# Designing a minibinder against ribosomal protein bS6

The target is small ribosomal subunit protein bS6 from Candidatus Gottesmanbacteria.

Target sequence: MRTYELMVVAKPDFPVDDEARRKSLVQDLVGEGVSVDTISVVGKKRLAYEIKKQTEGVYLLATLTGQSIKNAEIQKRANVNASVLRFLLIIKH

Starting binder: DDDDDEEDFETIAKIAQEKIKEAFKNIGEDEANFTFIFQSHGSDFFSILASLNKKDVEFFADLLLIFLEVVIDR

Folding the sequences together gives this model.
């Protein structure tokens, strides 16, 4: 088991105040078998350039526990999620 | 003498961006997987994994900067 962090940049209208929606967004990206331990709302920030017609994004930071989480699998799920603009996967050692 | 316990996060992000650009020149492909390792003060290490298209390198640098400010500062 290893600890990860996932930063998710979502569309600015994503309902970040809804804990169930935050959890389901992150869980959908990381897949079954990954424990989503915490999710923090970092805030709304301007983007360096337009993504999916958005000039702003809402940043979430999640902590995860799982076995062998793969960046490519998260990318596949992010590609089909209309609410997700970008993500960054971090391994803590 | 050298007193930087906290590195300039903008400089770190730019160095990563430049290393990615140079790597793409060498491999001749438009996409690649990258792993960056940062040692925070003390013994903590972070590995950052990215699947990047060479056209997304500037956005990655901005995202990395935000990560450093939010996560490393904790």
């Amino acid at each position: 088991m290893r600890t990860y962090e996932l930063m998710v940049v979502a569309k600015p209208d994503f309902p970040v105040d809804d804990e169930a929606r935050r959890k389901s967004l992150v869980q959908d990206l990381v897949g079954e078998g990954v424990s989503v331990d915490t999710i923090s709302v970092v805030g709304k920030k301007r983007l360096a350039y337009e993504i999916k017609k958005q000039t702003e994004g809402v940043y979430l930071l999640a902590t995860l526990t799982g076995q062998s989480i793969k960046n490519a699998e998260i990318q596949k799920r992010a590609n089909v999620n209309a609410s997700v603009l970008r993500f960054l996967l971090i391994i803590k050692h | 003498d050298d007193d930087d316990d906290e590195e300039d996060f903008e400089t770190i992000a730019k160095i990563a961006q430049e290393k990615i650009k140079e790597a793409f020149k060498n491999i001749g492909e438009d996409e690649a997987n990258f792993t960056f390792i940062f040692q925070s003060h003390g013994s903590d290490f972070f590995s950052i994994l990215a699947s990047l298209n060479k056209k997304d390198v500037e956005f990655f640098a901005d995202l990395l900067l935000i990560f450093l400010e939010v996560v490393i500062d904790r």

All structures and outcomes here are computed predictions, and none has been tested experimentally.

## 1. L49P+L64K

In the starting binder, our first baseline, strand residue L49 touches target N71, L89 and I91 and pairs its backbone with L89. Helix residue L64 grazes target L88. Is complex formation favoured or disfavoured by L49P+L64K?

Result: Strongly disfavoured in the prediction, with no reliable bound arrangement. Proline lacks a backbone NH and may disrupt strand pairing, while lysine brings charge near a hydrophobic surface.

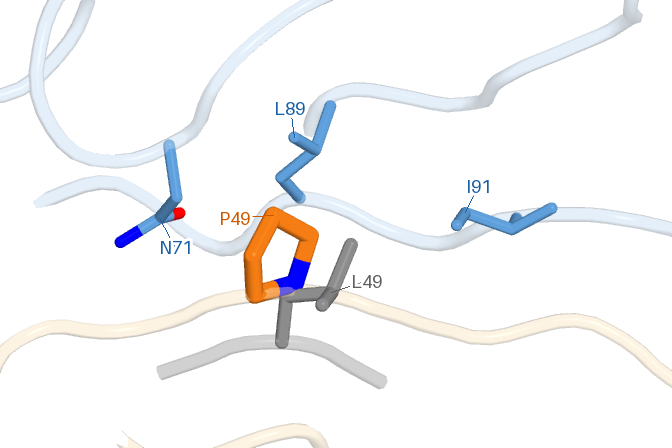
L49P laid onto the baseline pose, with the old side chain gray, the new one orange, and target N71, L89 and I91 blue. Throughout, dashed lines are the polar contacts of just the one model drawn; the text follows the consensus of the predictions, so the two can differ.

## 2. F45R+F59Q

Binder F45 pairs with target H93, while F59, on the helix, rests against target L47, Y49, I51 and R86. Does F45R+F59Q leave predicted binding increased, decreased or unchanged?

Result: Increased, making this the baseline. R45 preserves the pairing, Q59 keeps those neighbours except target L47, and binder E58 now reaches target Y49. Glutamine may suit this partly polar patch, though either mutation could be responsible.

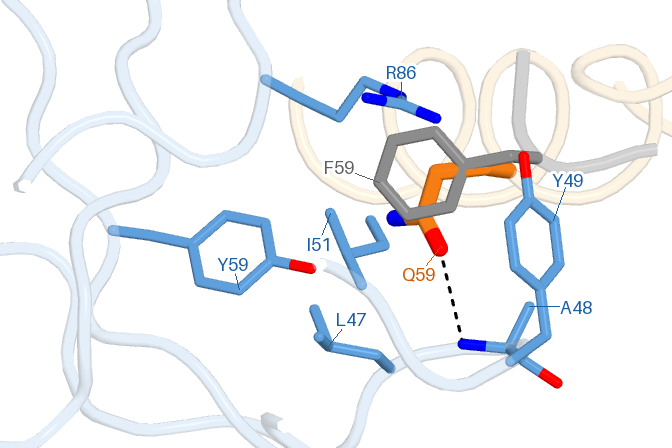
F59Q among target L47, Y49, I51 and R86.

## 3. D62Q+V70A

Along the binder helix, D62 touches target A48, and V70 touches target V42. Is D62Q+V70A expected to favour or disfavour binding?

Result: It does neither, so the baseline stays. Q62 hydrogen-bonds to the backbone of target R46 and A48, but A70 only skims the target, and contacts with target N71 and Y49 disappear. Gains and losses may cancel.

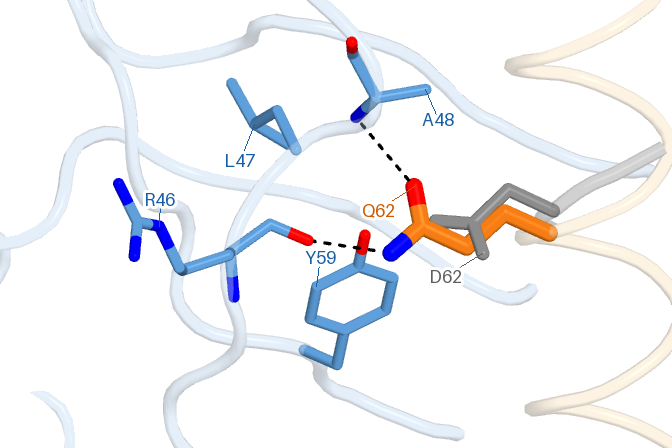
D62Q beside target R46, L47 and A48.

## 4. D56W+Q59V+I66G

Binder D56 forms a salt bridge with target R86, Q59 touches target Y49, I51 and R86, and I66 covers target M7, K45 and Y59. Is this variant better, worse or a tie?

Result: Far worse, with no dependable predicted complex. Removing the charge, shortening the glutamine and placing flexible glycine in a helix could all contribute.

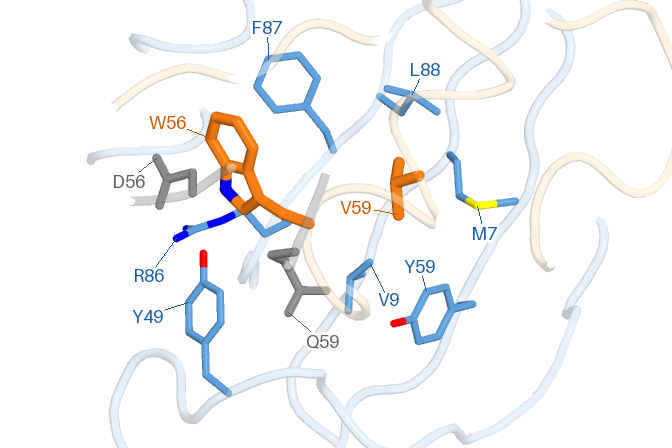
Q59V and D56W laid onto the baseline pose near target Y49, Y59 and R86.

## 5. S47T+L64F

Binder S47 pairs with the backbone of target I91 and hydrogen-bonds to target H93, while L64 brushes target L88. In predicted binding, is S47T+L64F an improvement or a regression?

Result: A regression. T47 keeps those bonds and adds packing, while F64 makes no lasting target contact. These contacts do not explain the decline.

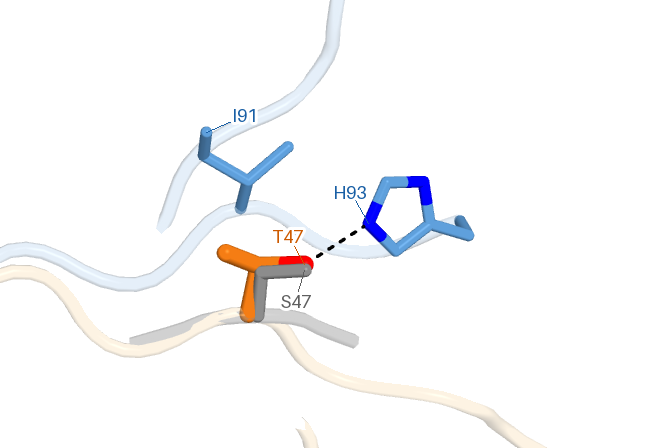
S47T beside target I91 and H93.

## 6. I48T+L49F

Binder I48 lies against target L88 and I90. L49 touches target N71 and I91 and pairs with target L89. Does I48T+L49F cost us any predicted binding?

Result: Yes, it weakens. T48 keeps its neighbours and bonds to the backbone of target L89, but F49 retains only target N71. Lost strand pairing or a polar group among hydrophobic residues may be the cause.

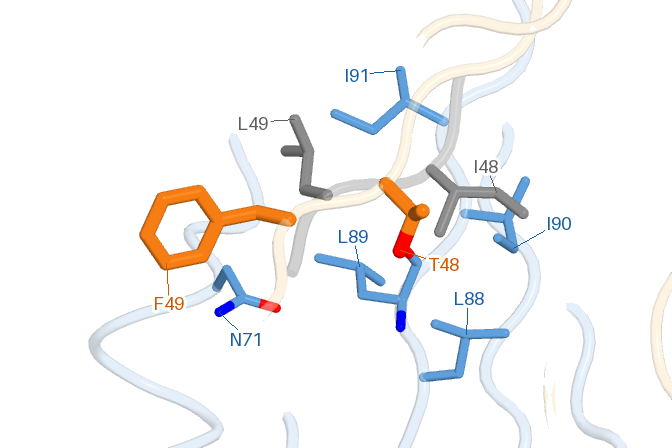
I48T and L49F against target N71 and L88 through I91.

## 7. F46L+L63A

Binder F46 touches target I90, and L63 nestles among target M7, Y59, F87 and L88. Is complex formation favoured or disfavoured by F46L+L63A?

Result: Strongly disfavoured, and the prediction cannot place the binder reliably. Both side chains shrink, probably leaving the hydrophobic centre underfilled.

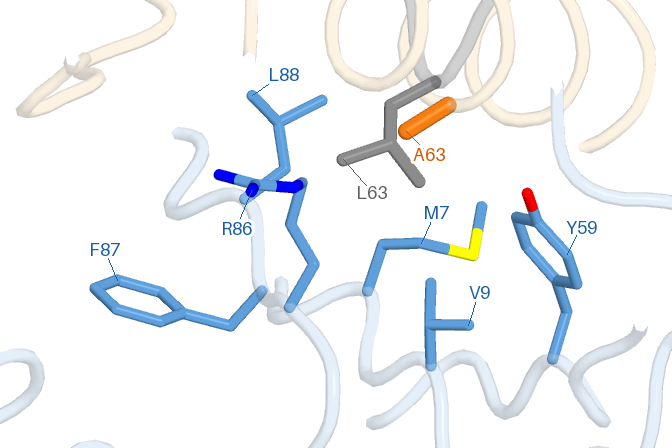
L63A with target M7, Y59, F87 and L88.

## 8. S47Q+E58N

Binder S47 bonds to target I91 and H93, and E58 leans on target Y49. Does S47Q+E58N leave predicted binding increased, decreased or unchanged?

Result: Greatly decreased. Glutamine may be too long to replace serine's hydrogen bond, but without a trustworthy structure the cause remains open.

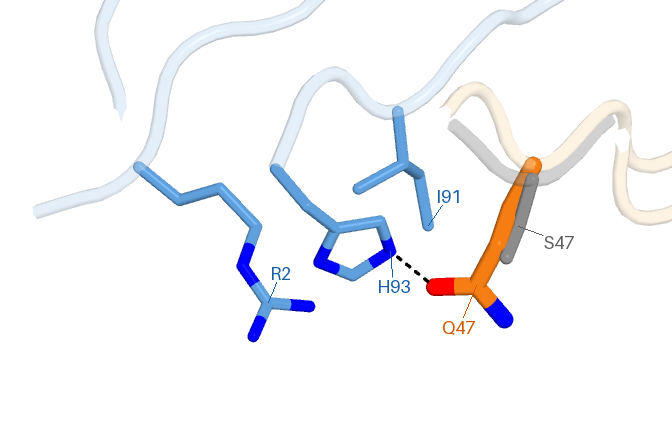
S47Q with target R2, I91 and H93.

## 9. I48L+A50I+F60Q

Binder I48 and F60 both touch target L88, with I48 also reaching target I90. A50 grazes target N71. Is this variant expected to favour or disfavour binding?

Result: It strongly disfavours predicted binding, leaving the binder's placement uncertain. Polar Q60 may weaken the hydrophobic cover over target L88, although the strand mutations could also matter.

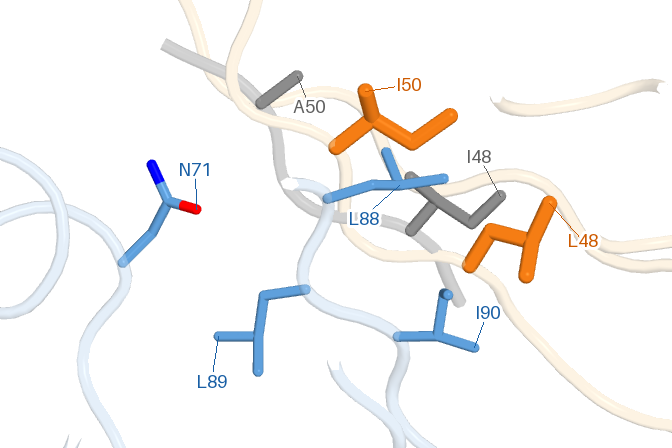
I48L and A50I with target N71, L88 and I90.

## 10. F46W+L49R+Q59M

Binder F46 meets target I90, L49 meets target N71, L89 and I91, and Q59 meets target Y49, I51 and R86. Is this variant predicted to be better, worse or a tie?

Result: Worse. W46 adds target E5 and K92, but R49 loses target N71 and M59 loses target Y49. Binder S51 and E58 also release those residues, so the losses may outweigh the larger ring's gains.

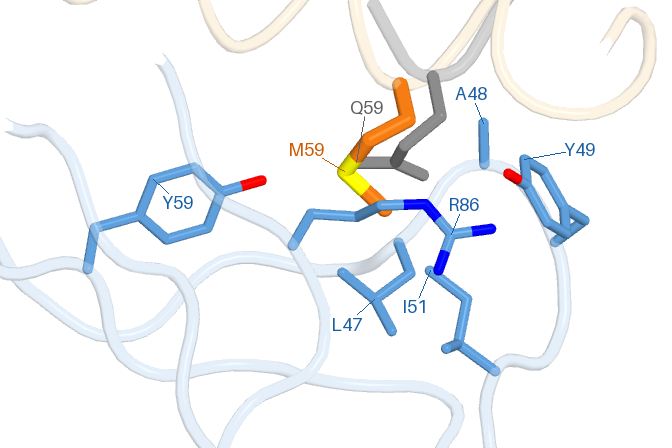
Q59M near target Y49, I51 and R86.

## 11. I48M+L64F+F67M

Binder I48 and F67 share target L88 and I90, with F67 also reaching target M7. L64 skims target L88. In predicted binding, is this variant an improvement or a regression?

Result: A large regression, with no credible bound structure. Flexible methionines and a bulkier residue 64 may disturb how the binder's helix and strand fit together.

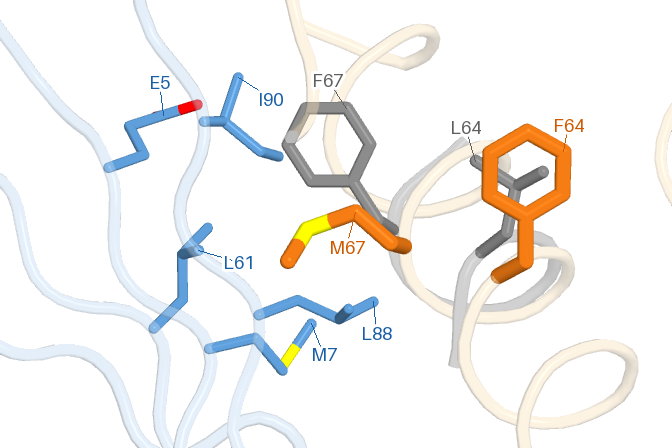
F67M and L64F with target M7, L88 and I90.

## 12. F46Y+F60I

Binder F46 rests on target I90, and F60 on target L88. Does F46Y+F60I cost us any predicted binding?

Result: Yes, some is lost. Y46 adds target K92, but I60 hardly reaches target L88, and binder F67 loses it too. Uncovering that leucine is a plausible cause.

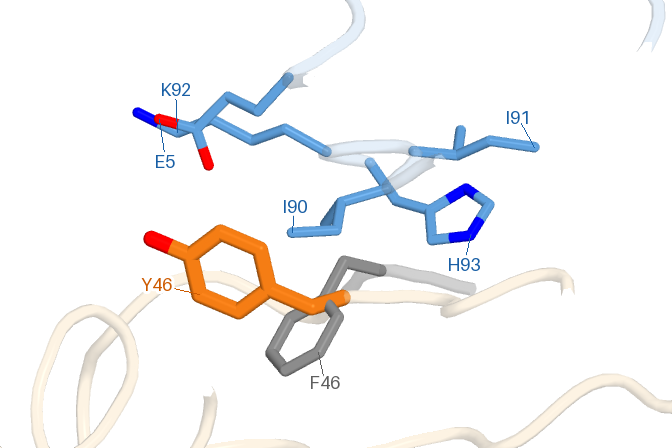
F46Y beside target I90 and K92.

## 13. S47A+L49I

Binder S47 bonds to target I91 and H93, while L49 contacts target N71, L89 and I91. Is predicted complex formation favoured or disfavoured by S47A+L49I?

Result: Disfavoured. I49 keeps leucine's contacts and A47 keeps the backbone pairing, but the bond to target H93 vanishes. This suggests that the hydroxyl is useful.

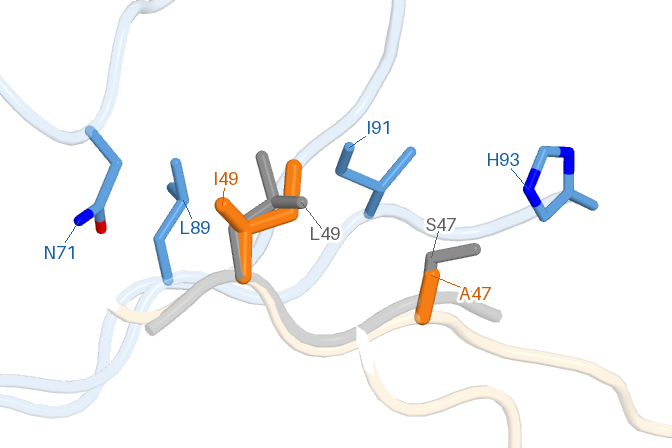
S47A and L49I along target N71, L89, I91 and H93.

## 14. F46Y+D62Q+I66V

Binder F46 touches target I90, D62 touches target A48, and I66 covers target M7, K45 and Y59. Is this variant expected to favour or disfavour binding?

Result: It favours predicted binding and becomes the baseline. Y46 adds target K92, Q62 bonds to the backbone of target A48, and V66 keeps isoleucine's neighbours. F60I and V70A may have masked benefits from Y46 and Q62 earlier, though I66V could also contribute.

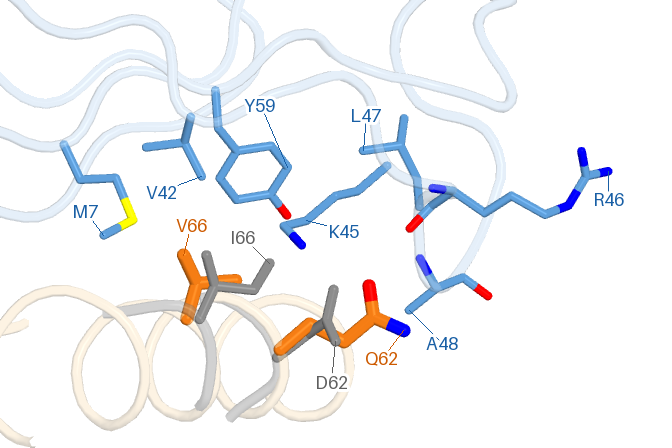
I66V and D62Q near target M7, K45, A48 and Y59.

## 15. R45V+S47T

Binder R45 pairs with target H93, and S47 both touches and bonds to target I91 and H93. Is R45V+S47T predicted to be better, worse or a tie?

Result: Better, and it becomes the baseline. The hydrogen bonds persist without new contacts, so the gain may reflect the preference of β-branched valine and threonine for strands. The decline in variant 5 may therefore owe more to L64F.

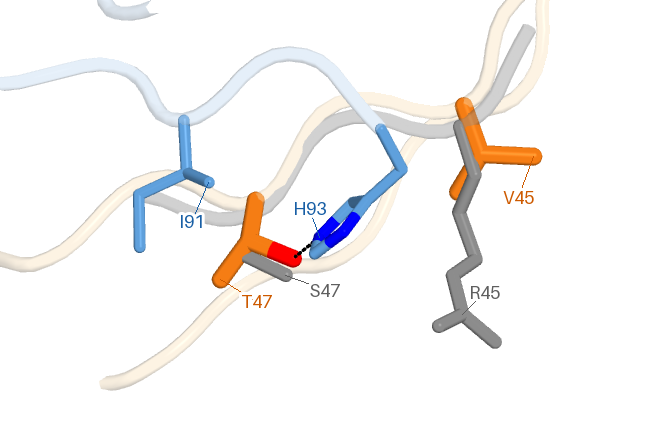
R45V and S47T beside target I91 and H93.

## 16. V45R+L49V+L63I

Binder V45 pairs with target H93, L49 contacts target N71, L89 and I91, and L63 now sits among target V9, Y59, R86 and F87. In predicted binding, is this variant an improvement or a regression?

Result: A regression. R45 stays paired, V49 retains only target N71, and I63 trades target F87 for L88. Weaker pairing at binder position 49 may contribute.

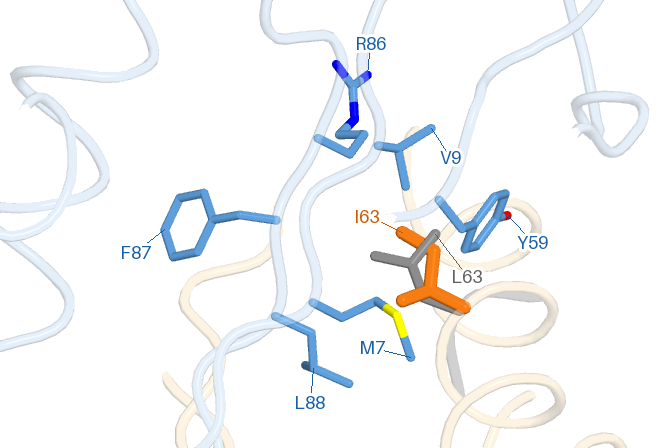
L63I among target V9, Y59, F87 and L88.

## 17. N53P+L63I

Binder N53 has no persistent target contact, whereas L63 touches target V9, Y59, R86 and F87. Does N53P+L63I cost us any predicted binding?

Result: Yes, it falls. I63 gains target M7 and L88 but loses F87, and P53 gains no lasting contact. Isoleucine may fit less well, or proline may strain the binder strand.

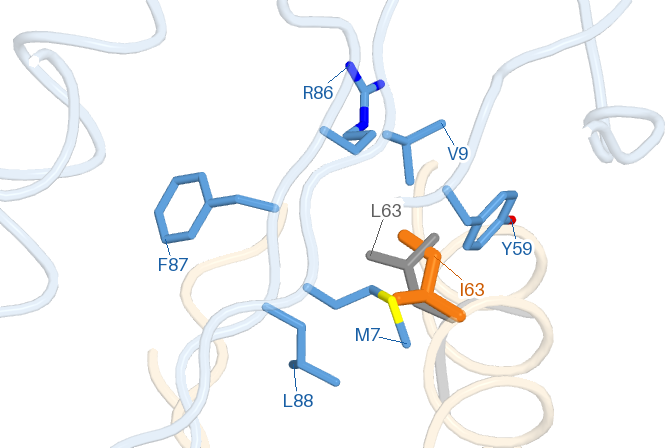
L63I with target M7, F87 and L88.

## 18. V45R+L63I

Binder V45 lies against target H93, and L63 fills the site beside target F87. Does V45R+L63I leave predicted binding increased, decreased or unchanged?

Result: Decreased, even without L49V. R45 keeps its contacts, while I63 again exchanges target F87 for L88. The repeated declines suggest leucine's shape fits better, although L63I is never tested alone.

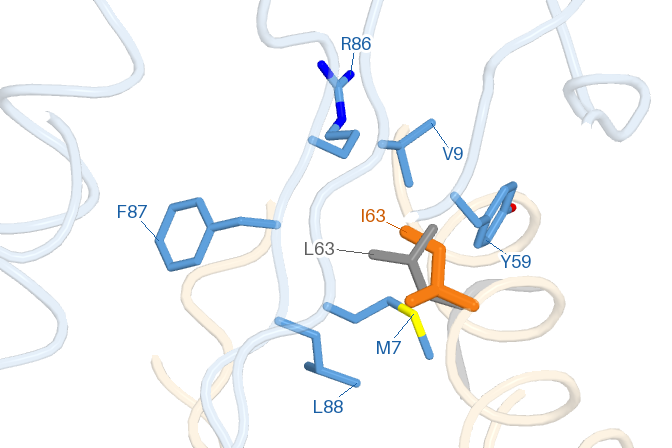
L63I beside target R86, F87 and L88.

## 19. D44G+Q59E

Binder D44 forms a salt bridge with target K92. Q59 hydrogen-bonds to target A48 and Y59 and touches target Y49 and I51. Is D44G+Q59E expected to favour or disfavour binding?

Result: It disfavours predicted binding. G44 gives up the salt bridge, and E59 keeps the bond to target A48 but loses the one to target Y59. Either loss could matter.

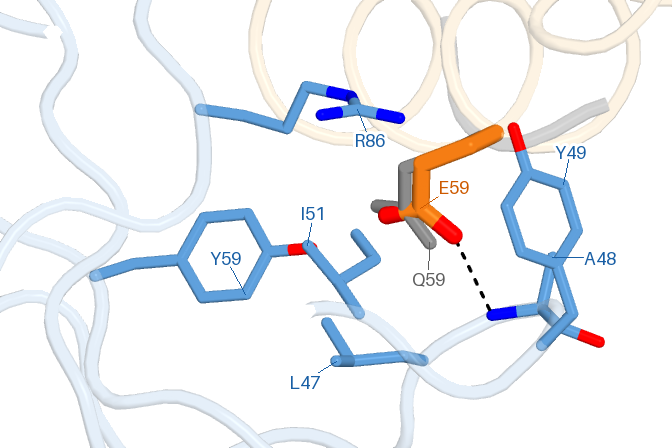
Q59E among target A48, Y49, I51 and Y59.

## What this target wants from a binder

The best design is variant 15, predicted to bind far better than the start. It carries F45V+F46Y+S47T+F59Q+D62Q+I66V.

Final binder: DDDDDEEDFETIAKIAQEKIKEAFKNIGEDEANFTFIFQSHGSDVYTILASLNKKDVEQFAQLLLVFLEVVIDR

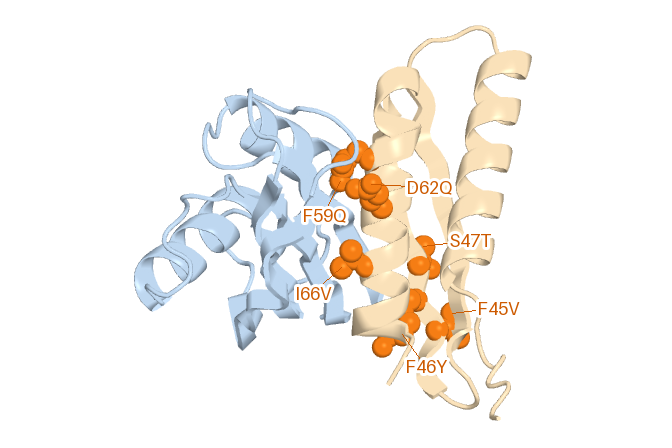
The final complex, with the target pale blue, the binder pale orange and the mutated side chains as orange spheres.

Because every variant combines mutations, preferences at single positions are inferences. The predictions favour a binder strand whose positions 45, 47 and 49 pair with target H93, I91 and L89. Valine suits 45, a small hydroxyl-bearing residue suits 47, and leucine suits 49. Alongside them, binder D44 offers a negative charge to target K92, and aromatic Y46 covers target I90 and K92.

At the centre, the predictions favour hydrophobic binder residues: I48 and F60 over target L88, L63 beside target F87, V66 against target M7, and F67 on target I90. Toward the edge, they favour glutamines at 59 and 62 that bond to the target loop at A48, with binder D56 facing target R86.

They weigh against replacing binder L49, shrinking the central side chains or making them polar, and using isoleucine at 63. Phenylalanine or lysine at 64, and new prolines or glycines in the binding strand or helix, likewise appear only in variants predicted to bind worse.